# Mutations at the interface between a nanobody and a Bacillaceae repair endonuclease

## The starting complex

The starting design was a 120-residue nanobody (VHH) directed against a nucleotide excision repair endonuclease from Bacillaceae. All structures and binding outcomes were computed, and none was tested experimentally. Numbering is sequential along each chain and follows no antibody scheme.

Target sequence: MIKIVIPKTDVFILKQKQLGDISEPKLSSIYGFTDYRKIPRDVAGIYMFFNKNGELLYCGQTVKLRQRIRSHFNGTTVINFNLDEVYKIAVFFVPDALDREIYESYIINKLEAKYNIDKVFFRKVEPLPNSNNHN

Starting nanobody: EVQLVESGGGLVQAGGSLRLSCAASGFTDPISVTTWYRQAPGKEREWVAAIFTGDIINYADSVKGRFTISRDNSKNTVYLQMNSLKPEDTAVYYCNVEVHPDIYTRYEYWGQGTQVTVSS

In silico complex, binder last:
């Protein structure tokens, strides 16, 4: 495997217990991740979901980091694992589209992401089943 | 030893202005992000504004257009200029600094907080 220097994380968002009556959608069924809005609107980059043990659960790339992360947690995207496993969200900013593709593929395989299906070369994967907003 | 010292809090009338400072010292690694948080009595701490490496800046919707975050790297100091202050801006304001040496690791540091009180 070639060696790529992975950039330092720009934003860490740790799991927080949601307190009080909050009108905003939760990022998880138990915890709000209310600090996720520290991620600037309309910024492109790489996002990574980690569990409590520091294992990479999922890695993705997008032109809109905050919006994509929110969409995963509010059920508007199809994902194949329980998002309540997510303890830490880490993102770094990458404006170039080619660089995002390279980083995503590298990180998925270098860090052995548990739940990615596309761009996986360190394990066998099965295609996602047909679903309509189903986990 | 790492230290964060907030200053500039106080009592001000609604519509007034304050400038908060967060002076950082003792850091051996580059600071990755400086964030202002605030906490009003009986409420959850909420983020207010953040400034990242490369001067990417982000504001909470409630303060956008009224607050300006800035940095003076020669003084290792981050400022929060607060204009058009409202009574609902009353809170203890905290400076938070993070150092990110790699993709996994977050070192986090908090200041002591500075009280901002906005009267009608």
């Amino acid at each position: 495997m070639i060696k790529i220097v992975i950039p330092k994380t720009d934003v860490f968002i740790l799991k927080q217990k949601q307190l009080g009556d909050i009108s905003e959608p939760k990022l998880s069924s138990i915890y709000g991740f209310t600090d996720y809005r520290k991620i600037p609107r309309d910024v492109a980059g790489i996002y990574m979901f980690f569990n409590k043990n520091g294992e990479l659960l999922y890695c993705g790339q997008t032109v809109k980091l905050r919006q994509r992360i929110r969409s995963h947690f509010n059920g508007t995207t199809v994902i194949n694992f329980n998002l309540d496993e997510v303890y830490k969200i880490a993102v770094f900013f990458v404006p170039d589209a080619l660089d995002r593709e390279i980083y995503e593929s590298y990180i998925i395989n270098k860090l052995e992401a548990k739940y990615n299906i596309d761009k996986v070369f360190f394990r066998k994967v099965e295609p996602l089943p047909n679903s309509n907003n189903h986990n | 030893e790492v230290q964060l010292v907030e200053s500039g809090g106080g009592l001000v009338q609604a519509g007034g202005s304050l400038r908060l400072s967060c002076a950082a010292s003792g850091f051996t690694d580059p600071i990755s992000v400086t964030t202002w948080y605030r906490q009003a009595p009986g409420k959850e701490r909420e983020w207010v504004a953040a400034i990242f490496t490369g001067d990417i800046i982000n504001y909470a919707d409630s303060v956008k257009g009224r607050f300006t975050i800035s940095r003076d790297n020669s003084k290792n100091t981050v400022y929060l200029q607060m204009n058009s202050l409202k009574p609902e801006d009353t809170a203890v304001y905290y400076c938070n600094v993070e150092v990110h040496p790699d993709i996994y690791t977050r070192y986090e540091y908090w200041g002591q907080g500075t009280q901002v009180t906005v009267s009608s």

The nanobody engaged two neighbouring surfaces. Its framework residues Tyr37 and Trp47, with Phe52, Ile56 and Asn58 of CDR2, lay against target Asp10, Val11, Phe93 and the stretch from Asp35 to Pro40. Its CDR3 formed a salt bridge from Glu98 to target Lys38 and extended across target Ile6, Thr9, Phe12, Phe50, Lys88 and Leu111.

Each variant was built from, and compared with, the best design up to that point, called the baseline.

## CDR2 position 54

The G54R mutation was evaluated first, and the variant was predicted to bind more tightly than the starting design. Nanobody Gly54 had made no stable contact, whereas arginine formed a salt bridge with target Asp10 and a hydrogen bond to the backbone of target Phe93. Its long, positively charged side chain apparently reached partners unavailable to glycine. This variant became the baseline.

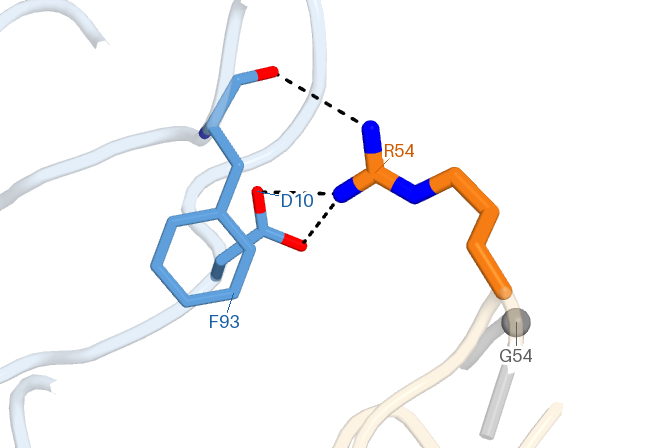
G54R is shown with the old side chain in gray, the new one in orange, and target Asp10 and Phe93 in blue. Dashes in these pictures mark polar contacts in a single prediction; the text counts only contacts that most of the models share.

There was reason to expect that R54Y would weaken binding. Tyrosine gave up both of the arginine's interactions and found no lasting partner, suggesting that charge and hydrogen bonding mattered here more than bulk. Arg54 was kept.

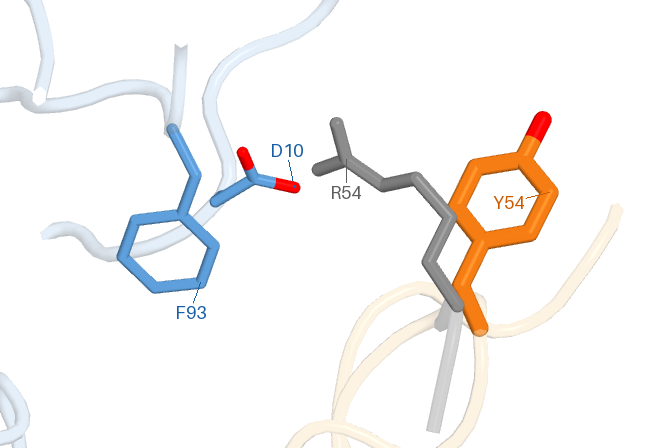
R54Y is shown with target Asp10 and Phe93.

## The tip of CDR3

Carrying D102E, the nanobody formed a weaker modelled interaction than the baseline. Aspartate had only grazed target Lys8, Thr9 and Phe12, and the longer glutamate grazed just the last two. Nanobody Ile103 and Arg106 gained packing against target Leu111 and Leu14, respectively, so the contacts did not readily explain the decline. The mutation was dropped.

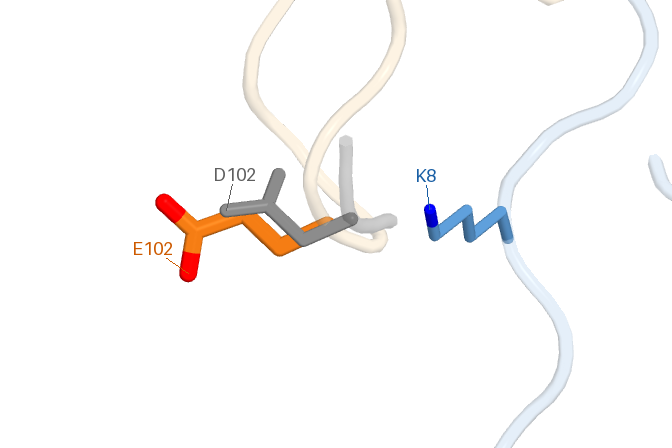
D102E is shown with target Lys8.

When D102N was evaluated, predicted binding was about as tight as the baseline's. Asparagine, neutral but similar in size to aspartate, kept the same marginal contacts, and nanobody Arg106 again reached target Leu14. The negative charge therefore seemed dispensable, although Asp102 stayed in the baseline.

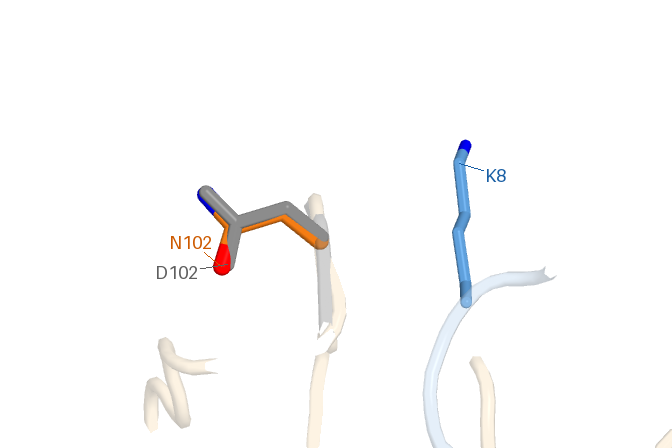
D102N is shown with target Lys8.

I103Y was expected to strengthen binding. Isoleucine had packed against target Ile6, and tyrosine added Met48, Phe50 and Leu111 while preserving the backbone hydrogen bond to Thr9. Nanobody Asp102 also gained a backbone-to-backbone hydrogen bond with target Thr9, and nanobody Tyr104 settled against target Gly54 and Lys88. The aromatic ring probably filled a hydrophobic patch that isoleucine only partly covered. The mutation was carried forward.

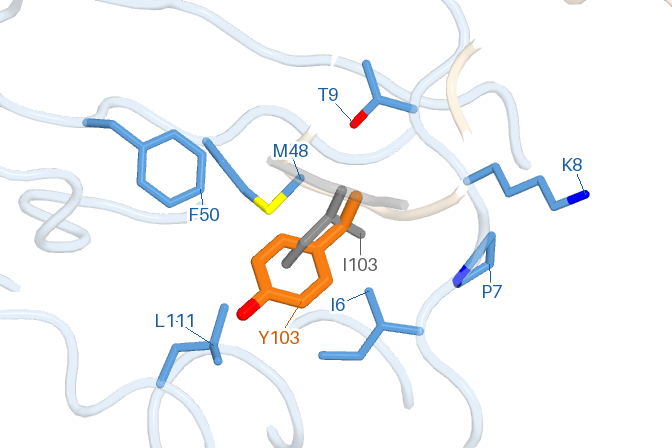
I103Y is shown with target Ile6, Thr9, Met48, Phe50 and Leu111.

With D102Y and Y104I together, the computed interaction was far weaker than the baseline's. Tyr102 lost the backbone hydrogen bond to target Thr9. Ile104 retained contact with target Phe50 and Gly54 but kept only the backbone hydrogen bond to Lys88. Nanobody Tyr103 also left target Met48, while nanobody Tyr37 gained a hydrogen bond to target Lys38. The loop seemed less well seated, but neither mutation could be singled out, and both were discarded.

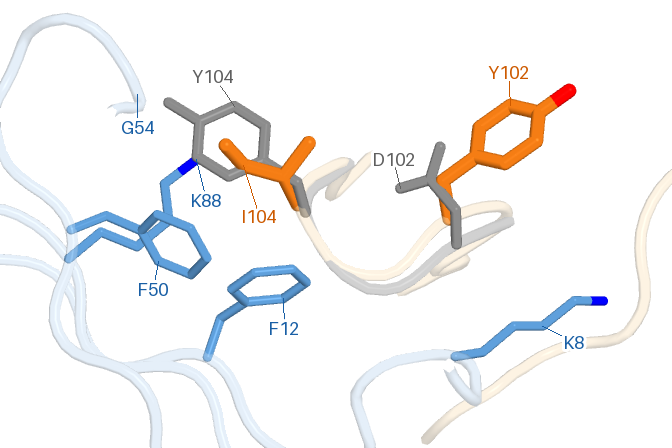
D102Y and Y104I are shown with target Lys8, Phe12, Phe50, Gly54 and Lys88.

## The CDR2 and CDR3 contact patches

Evaluation of N58L gave a looser predicted binder than the baseline. Asparagine had hydrogen-bonded to the backbone of target Arg37 and Lys38. Leucine, whose side chain cannot form such bonds, merely rested against target Lys38 and Pro40. Nanobody Phe52 also lost target Phe93, and a hydrogen bond from nanobody Tyr37 to target Lys38 evidently did not compensate. The exposed target backbone appeared to need a polar partner, and Asn58 remained.

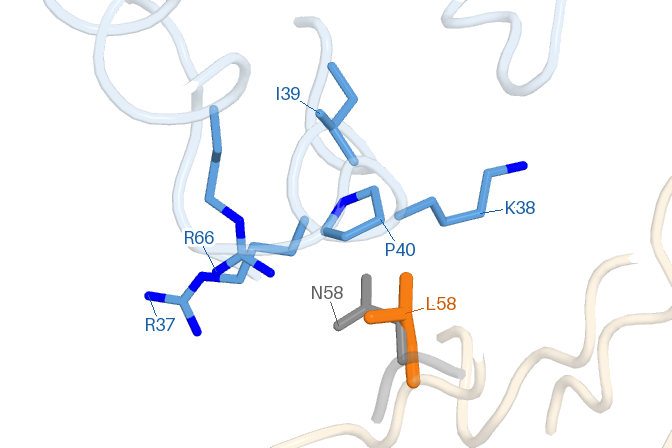
N58L is shown with target Arg37, Lys38 and Pro40.

Combining R54Y with Y104L was expected to weaken binding. Tyr54 again forfeited the salt bridge to target Asp10, which gained a hydrogen bond from nanobody Thr53 but lost contact with nanobody Phe52. Leu104 kept its packing on target Phe50 but not on Gly54 or Lys88, and nanobody Tyr103 lost target Met48. Because R54Y had already been unfavorable alone, the leucine's share was uncertain. Neither was retained.

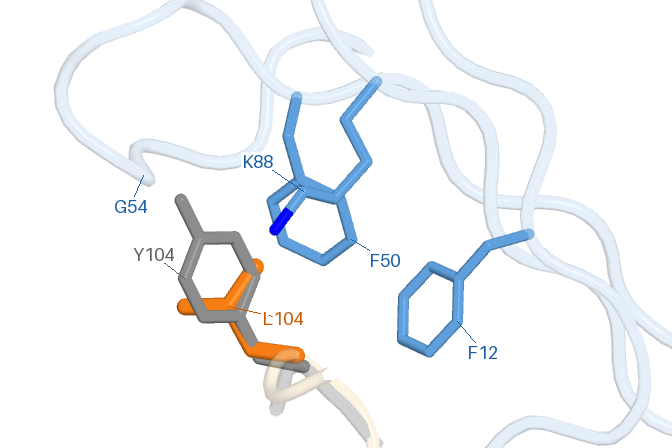
Y104L is shown with target Phe12, Phe50, Gly54 and Lys88.

Carrying Y104K, the nanobody made a weaker predicted interaction than the baseline. The backbone hydrogen bond to target Lys88 survived, and nanobody Tyr37 bonded to target Lys38, but packing against target Phe50, Gly54 and Lys88 disappeared. A flexible, charged chain was probably a poor substitute for a flat ring on this surface, and the baseline stood.

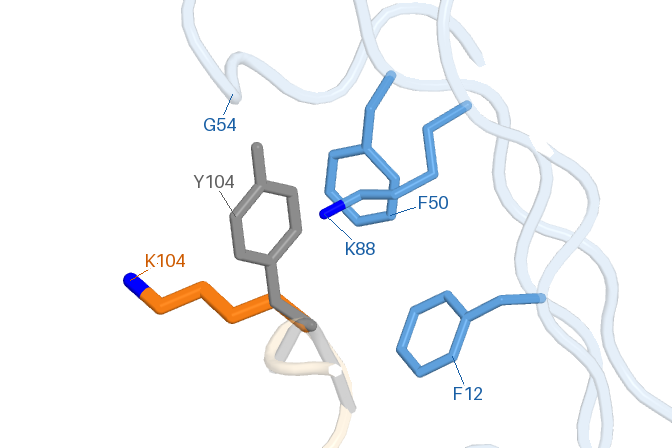
Y104K is shown with target Phe12, Phe50, Gly54 and Lys88.

The Y104W variant was modelled as binding about as tightly as the baseline. Tryptophan reproduced the tyrosine's contacts with target Phe50, Gly54 and Lys88, although nanobody Tyr103 lost target Met48. This suggested that an aromatic face mattered more than the tyrosine hydroxyl. The larger ring brought no clear advantage, so Tyr104 was kept.

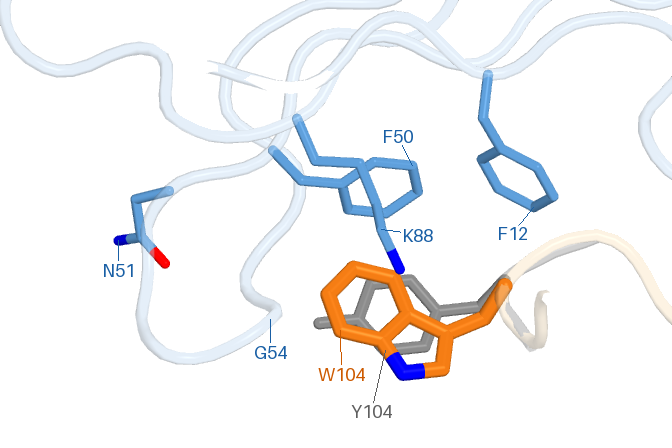
Y104W is shown with target Phe12, Phe50, Asn51, Gly54 and Lys88.

## The Lys38 flank and the Phe50 patch of the target

There was reason to expect that V33E and N58S together would strengthen binding. In CDR1, Val33 had only brushed target Asp10, whereas Glu33 formed a salt bridge with target Lys38, and the bridge from nanobody Glu98 disappeared. Ser58 packed against that lysine and kept the hydrogen bond to its backbone, but gave up target Arg37 and Pro40. Nanobody Trp47 gained target Asp35, and nanobody Phe52 lost target Asp10. The pair may have accommodated the lysine better, though the individual contributions were not separated. Both entered the baseline.

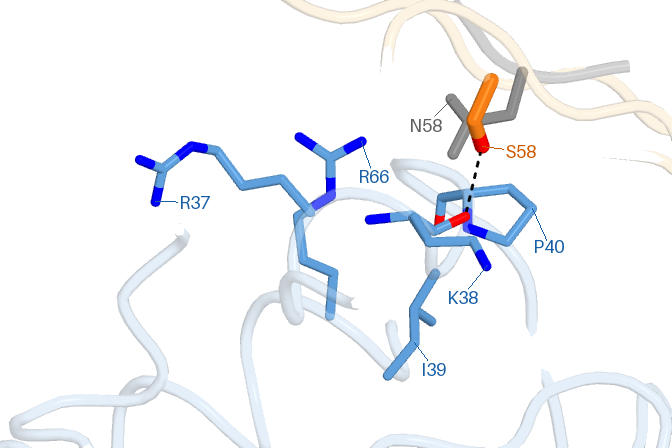
N58S is shown with target Arg37, Lys38 and Pro40.

With Y103R, the computed interaction fell below that of the new baseline. Arginine still reached target Ile6 and Leu111 and kept the backbone hydrogen bond to Thr9, but lost Met48 and Phe50. Length alone apparently could not replace a ring, and a charge was probably unwelcome among these nonpolar residues. Tyr103 remained.

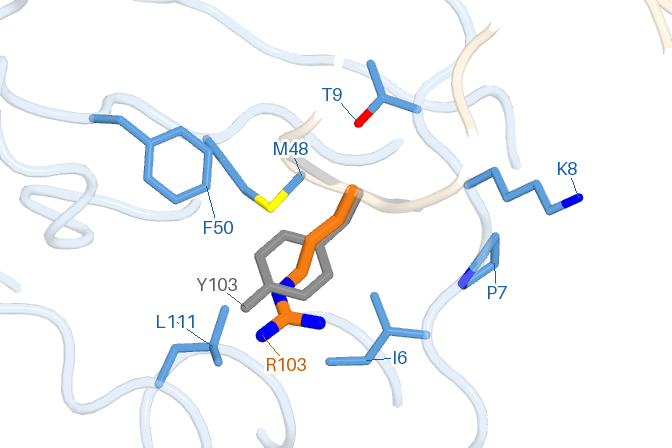
Y103R is shown with target Ile6, Thr9, Met48, Phe50 and Leu111.

When S58W was evaluated, the predicted binding was far looser than the baseline's. Tryptophan exchanged the serine's packing and backbone hydrogen bond at target Lys38 for similar contacts at Arg37, while nanobody Arg54 gained packing on target Phe93. The contacts only partly explained so large a loss, but the bulky ring may have fitted poorly beside the lysine. Ser58 was retained.

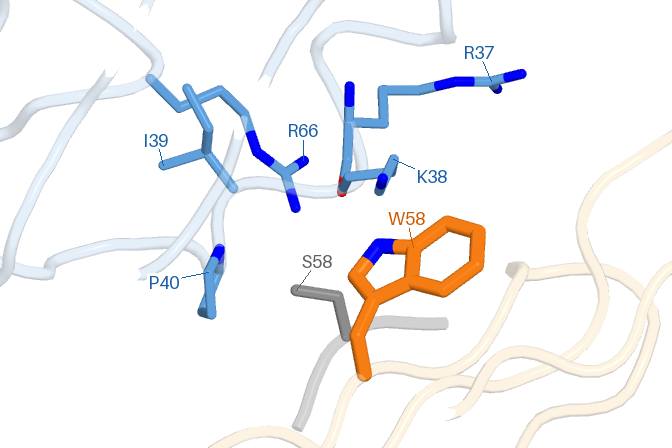
S58W is shown with target Arg37, Lys38 and Pro40.

The reversion Y103I was expected to weaken binding. Isoleucine touched target Ile6 and Met48 but missed Phe50 and Leu111, and nanobody Tyr104 lost its packing on target Gly54 and Lys88. This agreed with the earlier forward mutation and suggested that Tyr103 also helped position its neighbour. The reversion was not adopted.

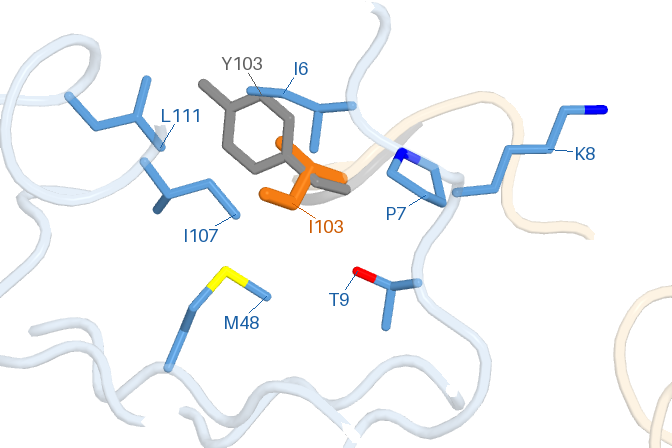
Y103I is shown with target Ile6, Thr9, Met48 and Leu111.

## The target Phe12 surface and adjoining contacts

Carrying I57L and R106L, the nanobody formed a far weaker modelled interaction than the baseline. Position 57 remained in only glancing contact with target Pro40, while the shorter Leu106 kept target Phe12 but lost Leu14. The nanobody also shifted on the target, and its Trp47, Ser58 and Tyr103 lost packing against target Asp35, Lys38 and Met48, respectively. This disruption across both surfaces could not be assigned to one mutation, and both were dropped.

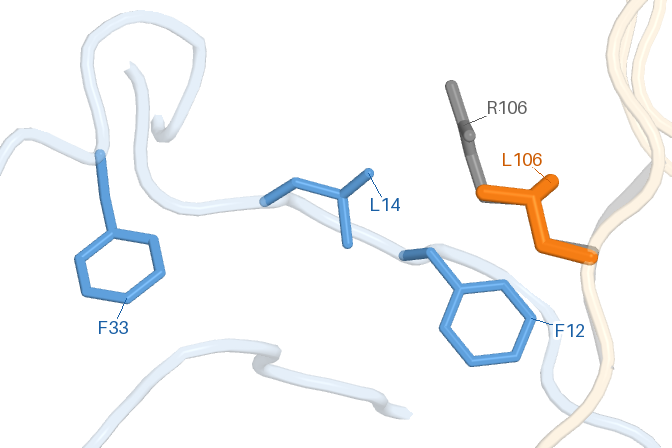
R106L is shown with target Phe12, Leu14 and Phe33.

Evaluation of Y103V with R106P gave a looser predicted binder than the baseline. Valine packed only against target Ile6, and proline kept target Phe12 but not Leu14. Nanobody Tyr104 traded its packing on target Gly54 and Lys88 for Leu111. Both shorter side chains covered less of the target, a plausible cause, although their effects were not separated. The baseline was unchanged.

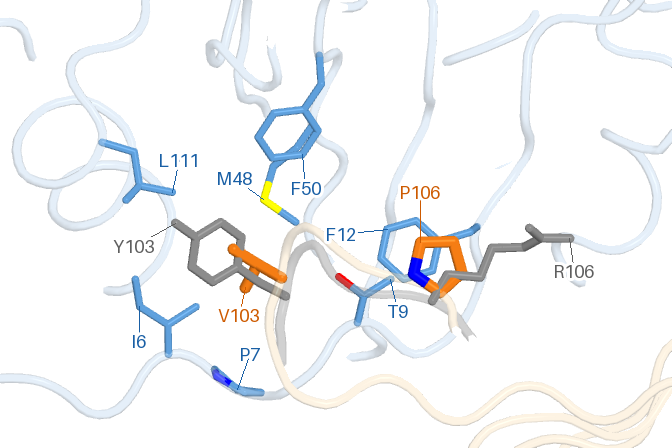
Y103V and R106P are shown with target Ile6, Phe12, Met48, Phe50 and Leu111.

## The complete interface

The best design carried V33E, G54R, N58S and I103Y. It was predicted to bind far better than the starting nanobody, with a confidently modelled interface.

Final nanobody: EVQLVESGGGLVQAGGSLRLSCAASGFTDPISETTWYRQAPGKEREWVAAIFTRDIISYADSVKGRFTISRDNSKNTVYLQMNSLKPEDTAVYYCNVEVHPDYYTRYEYWGQGTQVTVSS

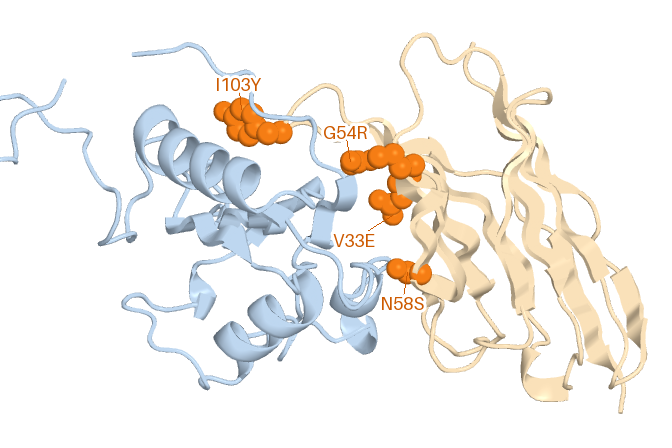
The final complex is shown with the target in pale blue, the nanobody in pale orange, and side chains differing from the start as orange spheres.

In CDR3, the predictions favored tyrosine at 103, covering target Ile6, Met48, Phe50 and Leu111, and tyrosine or tryptophan at 104, against target Phe50, Gly54 and Lys88. These rings accompanied backbone hydrogen bonds to target Thr9 and Lys88. Position 102 accepted the short, polar aspartate or asparagine. Arg106 spanned target Phe12 and Leu14, although it was replaced only in double mutants.

On the other surface, the predictions favored arginine at nanobody position 54, opposite target Asp10, and a small polar residue at 58 that could bond to the backbone of target Lys38. Glu33, supported only in combination with Ser58, supplied that lysine's counter-charge. Nanobody Tyr37, Trp47, Phe52, Thr53, Ile56 and His100 also contacted the target but were never varied.

The predictions argued against tyrosine at nanobody position 54, nonpolar or bulky residues at 58, longer side chains at 102, and replacing the ring at 103 or 104 with an aliphatic or positively charged side chain.